# Fitting a nanobody to a Pseudomonas kinase-domain protein

The target is a protein kinase domain-containing protein from Pseudomonas, and the sequence may cover just one of its domains. The binding site spans two helical stretches, a proline-bearing loop and nearby strands.

Target sequence: MKLVEIPTITHGVAQKALIECDRQNRTLTMLLEKGSRKTYVANDLYECLGLLRADFPETKFLCKGSKLNVHPSRMSSQMSAGIVAYELILGVPSEPDDVVNIFDFEDVDITNDIKQQRDFYIRWLDSLNRQQD

Starting nanobody: QVQLVESGGGSAQPGGSLRLSCAVSGSGIDPLIMGWFRQAPGKQRELVARIILESGSTNYADSVKGRFTISRDNGWNTVYLQSNSLKPEDSAVYYCNVIIHDFLLLRTLTYWGQGTQVTVSS

Folding the sequences together gives this model.
């Protein structure tokens, strides 16, 4: 269990989300007001963060895992529980300098919709090593 | 160390069939995209077929659509090209192409096979 803080913006007001991270069980637990808690379970923590963000559509979660072009590989999902991911550029093979932790700060291209992130990842795959017709 | 194993090439009569396979292996790798390019004498290498392993999405050259089918195994490390209704124009060296993510190197890398001759008699 590890506690992480994610900066948030809700209706222009800066706050923090307090989240308990459990790599073994692949859960994120958001600590809510008045001692209330909600737990999200998925195949990895990147997906857990997607489920969490979907519950708070008016809140921006300012972390790399919420950025449109950030996605783990299948191996990083298995070996890091999705904590290690890649910041992707269409047409560009990934490199070590593109590696990010999904909880690191980010405020550009933030989305609450993980499907947009998955769609970007598929577009990135499709963009690699294409030959002309 | 990444290894590619190609098989299934050879000779065919017009209208015949061949099945190509390409398998990739290695420690700490995640195959992303696999497929074939081909090169006939005096021509540029051209895409034949490729598949995005995670989504199953495929691309085919117009010249092979409806005749060739690319497929993947359940483990996403072997692909097959079922090549039906072969024509003399399909004669070429077929190169397996694999794009992987290497988790040890933290890189997306491209590998090419040694090539497999396909010859369709005229």
């Amino acid at each position: 269990m590890k506690l992480v803080e994610i900066p948030t913006i809700t209706h222009g007001v800066a706050q923090k989300a307090l989240i308990e991270c459990d790599r073994q069980n692949r859960t994120l637990t958001m600590l809510l007001e008045k001692g209330s808690r909600k737990t999200y379970v998925a195949n990895d923590l990147y997906e857990c963060l997607g489920l969490l963000r979907a519950d708070f559509p008016e809140t921006k979660f300012l972390c790399k895992g919420s950025k449109l072009n950030v996605h783990p590989s299948r191996m990083s999902s298995q070996m890091s529980a999705g904590i290690v991911a890649y910041e992707l550029i269409l047409g560009v093979p990934s490199e070590p300098d593109d590696v990010v932790n999904i909880f690191d700060f980010e405020d550009v291209d933030i989305t609450n919709d993980i499907k947009q992130q998955r769609d970007f990842y598929i577009r990135w795959l499709d963009s690699l090593n294409r030959q002309q017709d | 160390q990444v290894q590619l194993v190609e098989s299934g090439g050879g000779s065919a009569q017009p209208g015949g069939s061949l099945r190509l396979s390409c398998a990739v292996s290695g420690s700490g790798i995640d195959p992303l995209i696999m497929g074939w390019f081909r090169q006939a004498p005096g021509k540029q290498r051209e895409l034949v077929a490729r598949i995005i392993l995670e989504s199953g999405s495929t691309n085919y050259a117009d010249s092979v659509k409806g005749r060739f089918t690319i497929s993947r195994d359940n483990g996403w490390n072997t692909v097959y090209l079922q090549s039906n209704s072969l024509k003399p124009e399909d004669s070429a060296v077929y190169y397996c192409n694999v794009i992987i993510h290497d988790f040890l190197l933290l890189r997306t890398l491209t590998y090419w096979g040694q090539g497999t001759q396909v010859t369709v008699s005229s």

Residues are numbered sequentially along each chain, without an antibody numbering scheme. Every structure and outcome here is a computer prediction, not a laboratory measurement.

Initially, the binder's CDR1 meets target R74, W124 and L125, while CDR2 faces target D126. CDR3 reaches across target M75, M79, Y86 and the P93–P96 loop. Each candidate mutates the current lead, the best binder so far.

## CDR1, CDR2 and the stem of CDR3

Would I33→V, in CDR1, be a gain or a loss for predicted binding?

Result: A gain. Valine is one carbon smaller and still rests against target L125. Binder E54 gains a salt bridge to target R118, while binder D30, F103 and L106 give up some contacts. The smaller side chain may let the nanobody settle differently. V33 is carried forward.

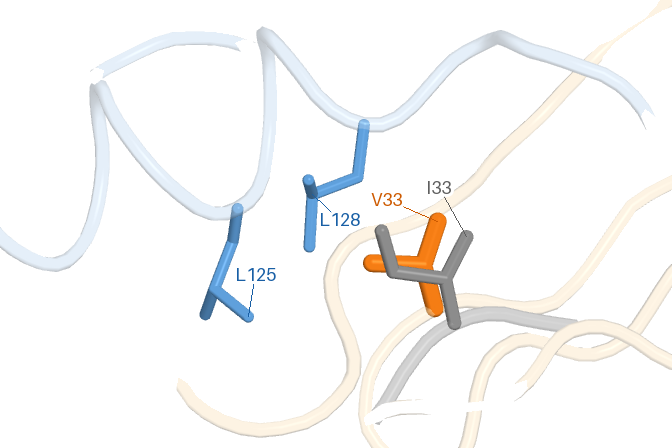
I33→V beside target L125 and L128, with the old side chain gray, the new one orange and target residues blue. The close-ups each come from a single predicted structure, whose polar contacts are dashed; the text counts only contacts that most of the models share.

Would a candidate with L32→P in CDR1 and N59→S in CDR2 be preferred over the current lead?

Result: No, the lead is predicted to bind far better. Proline keeps leucine's contact with target L125, and serine, like asparagine, only grazes the target. Binder W76 loses its contact with target R74. Proline's rigid backbone could distort CDR1, but neither mutation is tested alone.

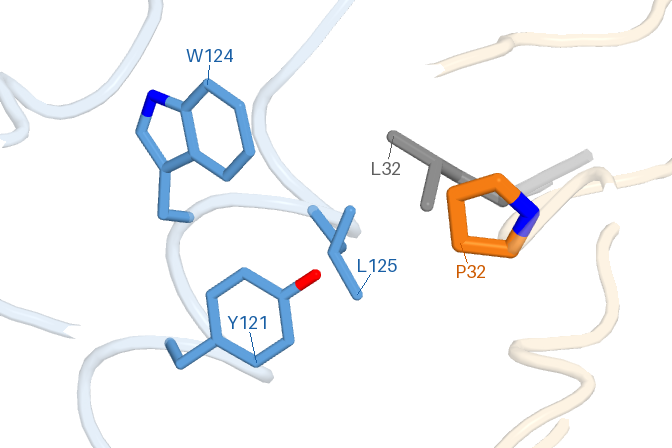
L32→P near target Y121, W124 and L125.

Judge T108→N with T110→Q, both in CDR3: does predicted binding drop?

Result: Yes, steeply. Asparagine preserves threonine's hydrogen bonding to target S94 and its contacts with target P93 and W124, but no longer packs against S94. Q110 brushes target N129, and binder V33 leaves target L125. Poorer packing may contribute, though contacts appear elsewhere and the cause is unclear.

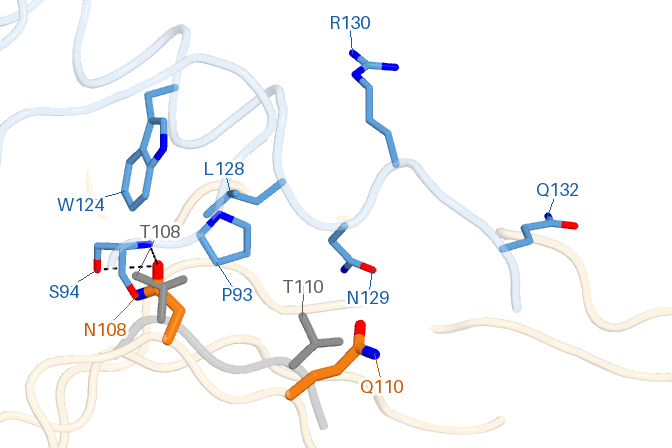
T108→N and T110→Q with target P93, S94, W124 and N129.

Does D30→W in CDR1, with R50→K in CDR2, weaken or strengthen the modelled association?

Result: It weakens it greatly. Tryptophan lies against target R74 but cannot replace aspartate's salt bridge. Lysine keeps the salt bridge to target D126 and adds a hydrogen bond to target N129, yet loses arginine's bonds to the backbone of target L125 and L128. Either mutation could be responsible.

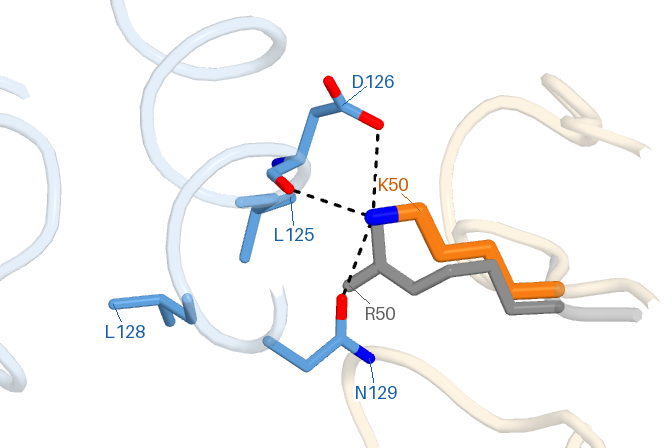
R50→K beside target L125, D126, L128 and N129.

## CDR2, CDR3 and the methionine patch

Would R50→S in CDR2, with F103→Y in CDR3, be a predicted gain or loss?

Result: Neither one. Serine gives up arginine's salt bridge and backbone hydrogen bonds, while tyrosine covers target M75 and M79 as phenylalanine does. R50 seems dispensable in this pose, which casts suspicion on D30→W in the previous candidate. The lead is unchanged.

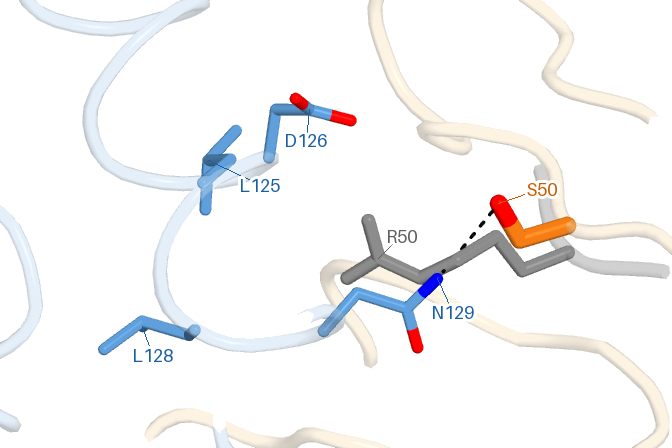
R50→S near target L125, D126, L128 and N129.

Would T110→N, in CDR3, be preferred over the current lead?

Result: No, their predicted binding is about equal. Neither threonine nor asparagine holds a steady target contact here, which probably explains the tolerance.

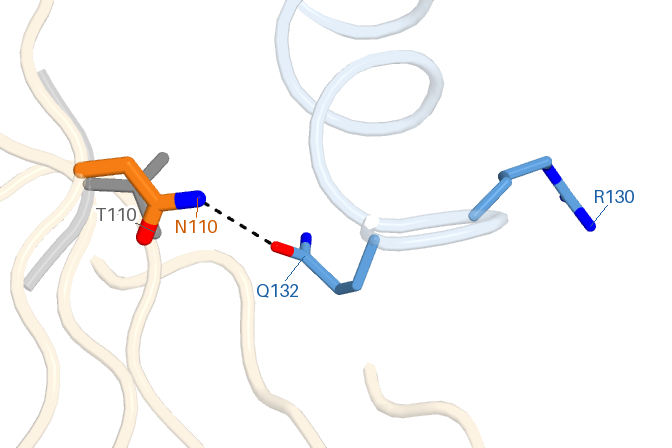
T110→N with target R130 and Q132.

Judge F103→V, in CDR3: does computed binding drop?

Result: No, it holds steady. Valine keeps the contact with target M75 but loses phenylalanine's reach to target M79. An aromatic ring appears unnecessary for matching this lead.

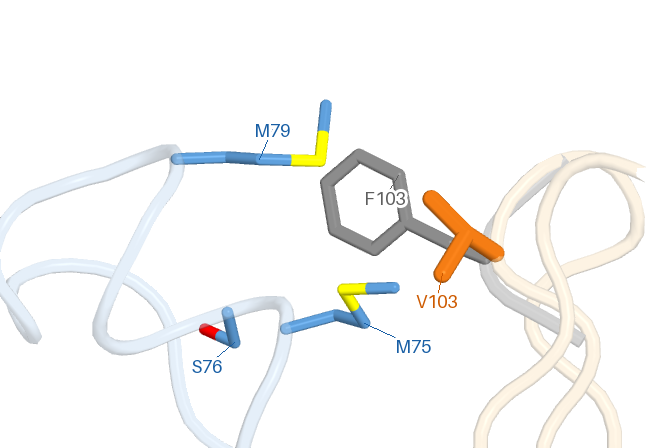
F103→V beside target M75, S76 and M79.

Does I52→T in CDR2, with F103→W in CDR3, weaken or strengthen the predicted association?

Result: It strengthens it greatly. Isoleucine packs against target I122, L125 and D126. Threonine retains the L125 contact and hydrogen-bonds to target D126 and N129, so its methyl and hydroxyl plausibly suit this partly greasy, partly polar helix. Tryptophan's broader ring adds target S76 and V84 to the methionine contacts.

The pose also shifts: binder L32 gains target W124, and binder V33 moves from target L125 to N129. Credit belongs to the pair, and both mutations join V33 in the current lead.

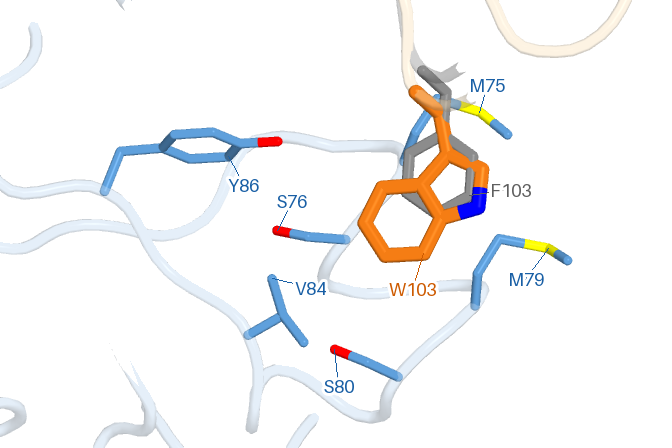
F103→W among target M75, S76, M79 and V84.

## The helix end and the proline-bearing loop

Would S57→Q, in CDR2, be a gain or a loss for modelled binding?

Result: A large loss. Serine's backbone hydrogen-bonds to target N129, whereas glutamine loses that bond and leans on target D126. Binder R50 loses its bonds to the backbone of target N129 and Q131 and approaches the like-charged target R130. The longer side chain probably disturbs this polar network.

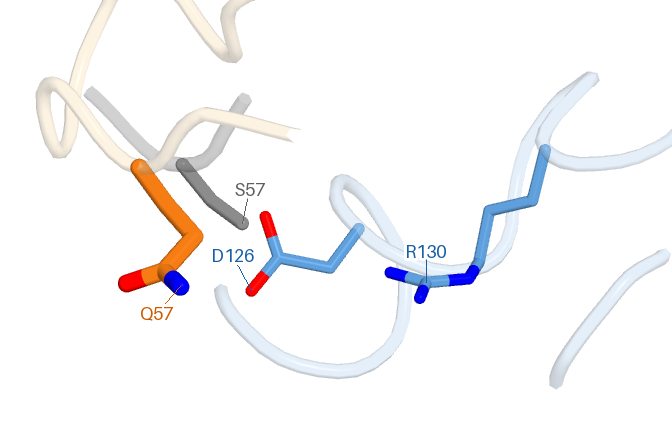
S57→Q near target D126 and R130.

Would L106→V with R107→W, both in CDR3, be preferred over the current lead?

Result: No, the lead is predicted to bind better. Valine adds target Y86 and P96 to leucine's contact with V99, and tryptophan adds target E95 to arginine's contact with P96. Binder H101 stops packing against target S73. The wider contacts do not explain the decline, and neither mutation can be singled out.

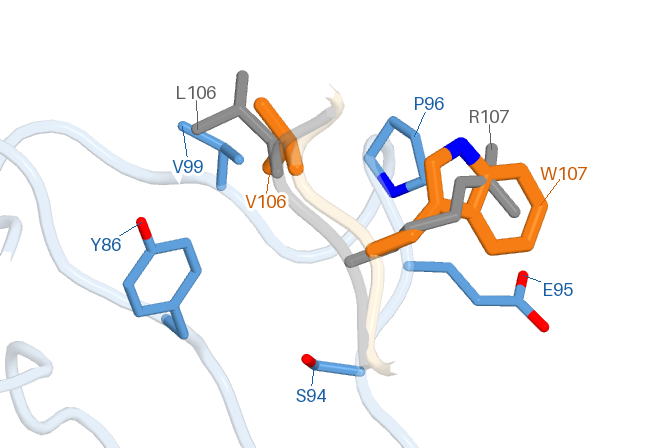
L106→V and R107→W with target Y86, E95, P96 and V99.

Judge W103→Y, in CDR3: does predicted binding drop?

Result: No, it holds steady. Tyrosine covers target M75, S76 and M79, though it misses V84. Tryptophan thus seems inessential, hinting that T52 matters in the earlier paired gain. The lead keeps W103.

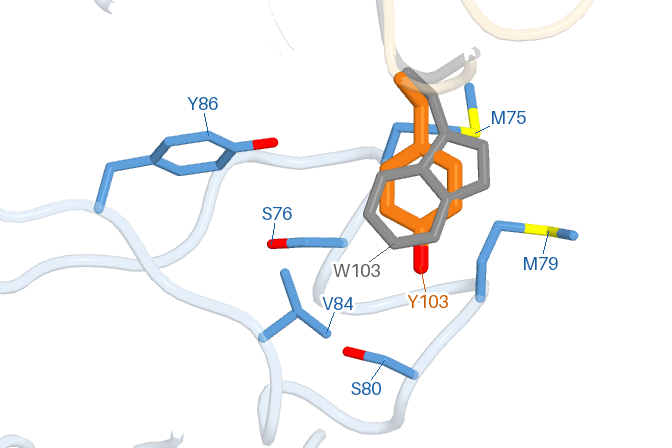
W103→Y beside target M75, S76, M79 and V84.

Does S55→K in CDR2, with T108→S in CDR3, weaken or strengthen the computed association?

Result: It weakens it greatly, and the nanobody has no reliably predicted placement. In the lead, S55 hydrogen-bonds to target D126, while T108 packs against target P93 and hydrogen-bonds to S94. Lysine adds length and charge, and serine removes a methyl group. Either might unsettle the fit, but the new contacts cannot be read.

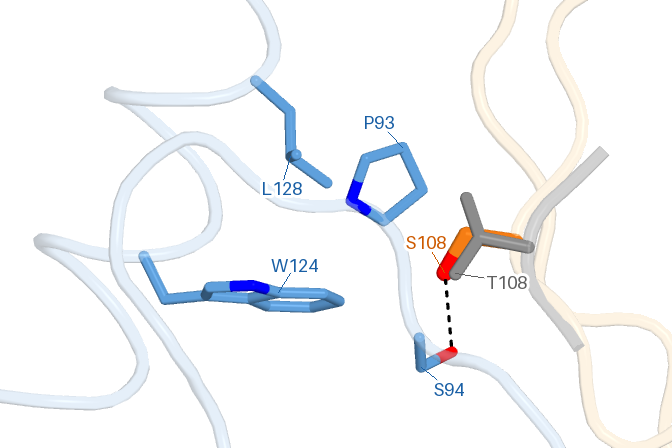
T108→S with target P93, S94, W124 and L128.

## Along the CDR2 and CDR3 loops

Would S57→G, in CDR2, be a predicted gain or loss?

Result: Neither one. Glycine preserves the backbone hydrogen bond to target N129. Taken with the glutamine candidate, this suggests the position needs a small residue more than it needs a hydroxyl. S57 stays.

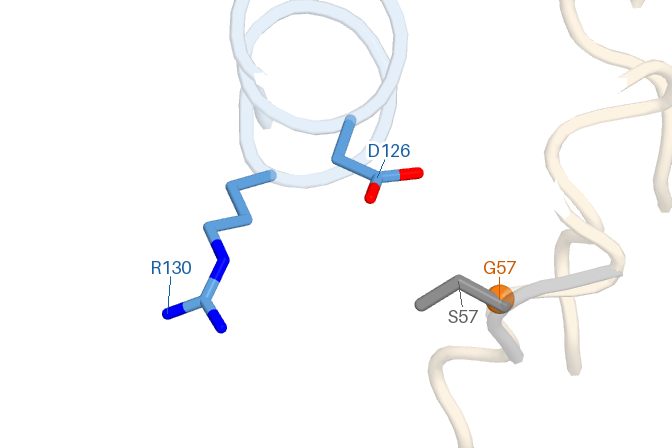
S57→G near target D126 and R130.

Would L105→Q, in CDR3, be preferred over the current lead?

Result: No, neither is predicted to bind better. Both side chains only skim target P96, so exchanging a hydrophobic group for a polar one probably matters little.

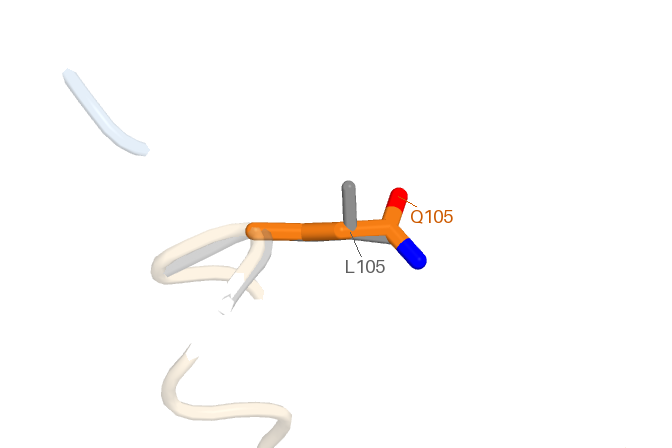
L105→Q, with no target residue close enough to be drawn.

Judge R50→S with T58→H, both in CDR2: does modelled binding drop?

Result: Yes, it drops. Arginine's hydrogen bonds to the backbone of target L128, N129 and Q131 give way to serine's bond with N129. Histidine loses threonine's faint touch on N129, and binder S57 loses its bond there too. R50→S is tolerated in an earlier pairing, so either the shifted pose relies more on arginine or H58 does the harm.

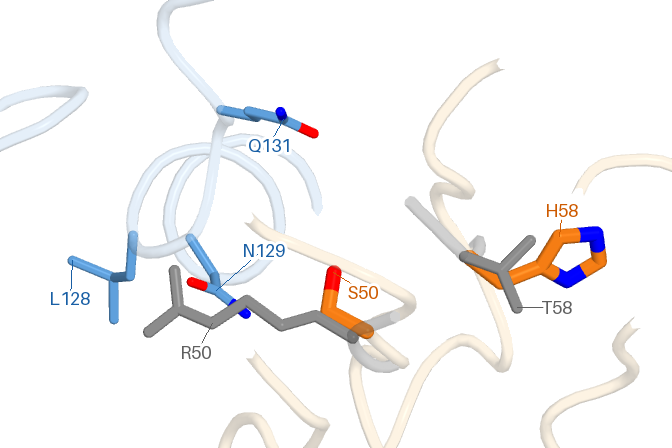
R50→S and T58→H with target L128, N129 and Q131.

Does L106→M, in CDR3, weaken or strengthen the predicted association?

Result: It does neither. Flexible methionine reaches target V84, Y86 and P96 as well as leucine's partner V99, but the extra contact brings no evident benefit. L106 stays.

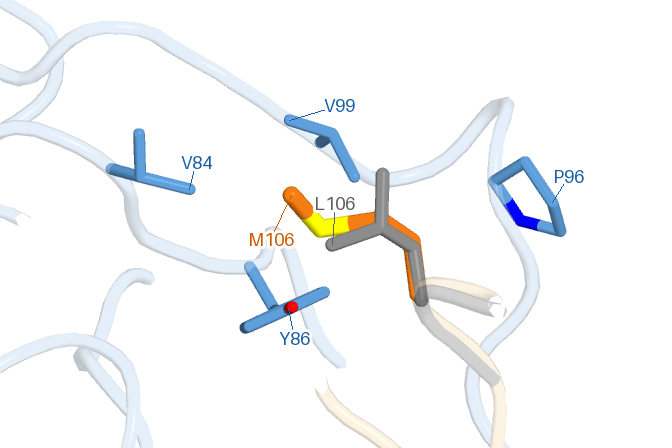
L106→M among target V84, Y86, P96 and V99.

## The whole interface

The best design carries I33→V, I52→T and F103→W. It is predicted to bind far better than the starting nanobody, with a confidently modelled interface.

Final nanobody: QVQLVESGGGSAQPGGSLRLSCAVSGSGIDPLVMGWFRQAPGKQRELVARITLESGSTNYADSVKGRFTISRDNGWNTVYLQSNSLKPEDSAVYYCNVIIHDWLLLRTLTYWGQGTQVTVSS

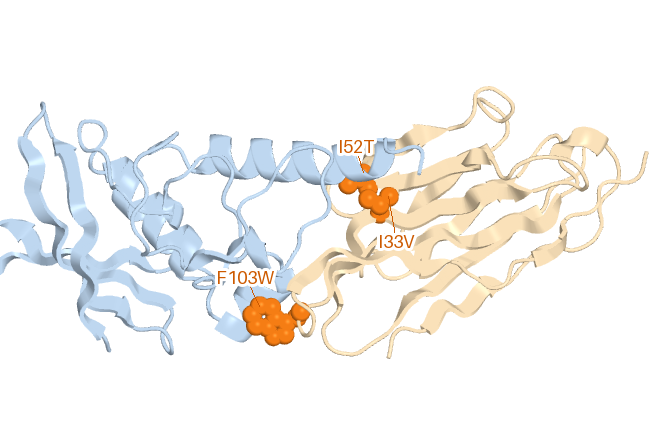
The final complex, with the target pale blue, the binder pale orange and side chains that differ from the start shown as orange spheres.

Along the target helix from R118 to N129, the predictions favor compact side chains and a polar network. Binder V33 packs against it, T52 combines packing with hydrogen bonds, and S55 bonds to target D126. Binder E54 pairs with target R118, and R50 reaches the target backbone at the helix end. Binder position 57 does best as serine or glycine.

Elsewhere, the favored design keeps acidic D30 against target R74, hydrophobic L32 against target W124 and L125, H101 bonded to target Y86, and T108 against target P93 and S94. Binder position 103 suits tryptophan or tyrosine over the target's methionines. Binder position 106 accepts leucine or methionine, while 105 and 110 tolerate the polar swaps tested alone.

The clearest thing to avoid is glutamine at binder position 57. Candidates replacing binder D30, L32, S55, T58, R107 or T108 also have poorer predicted binding, although each carries a second mutation that could be the cause. Added contact alone is no guarantee of a predicted gain.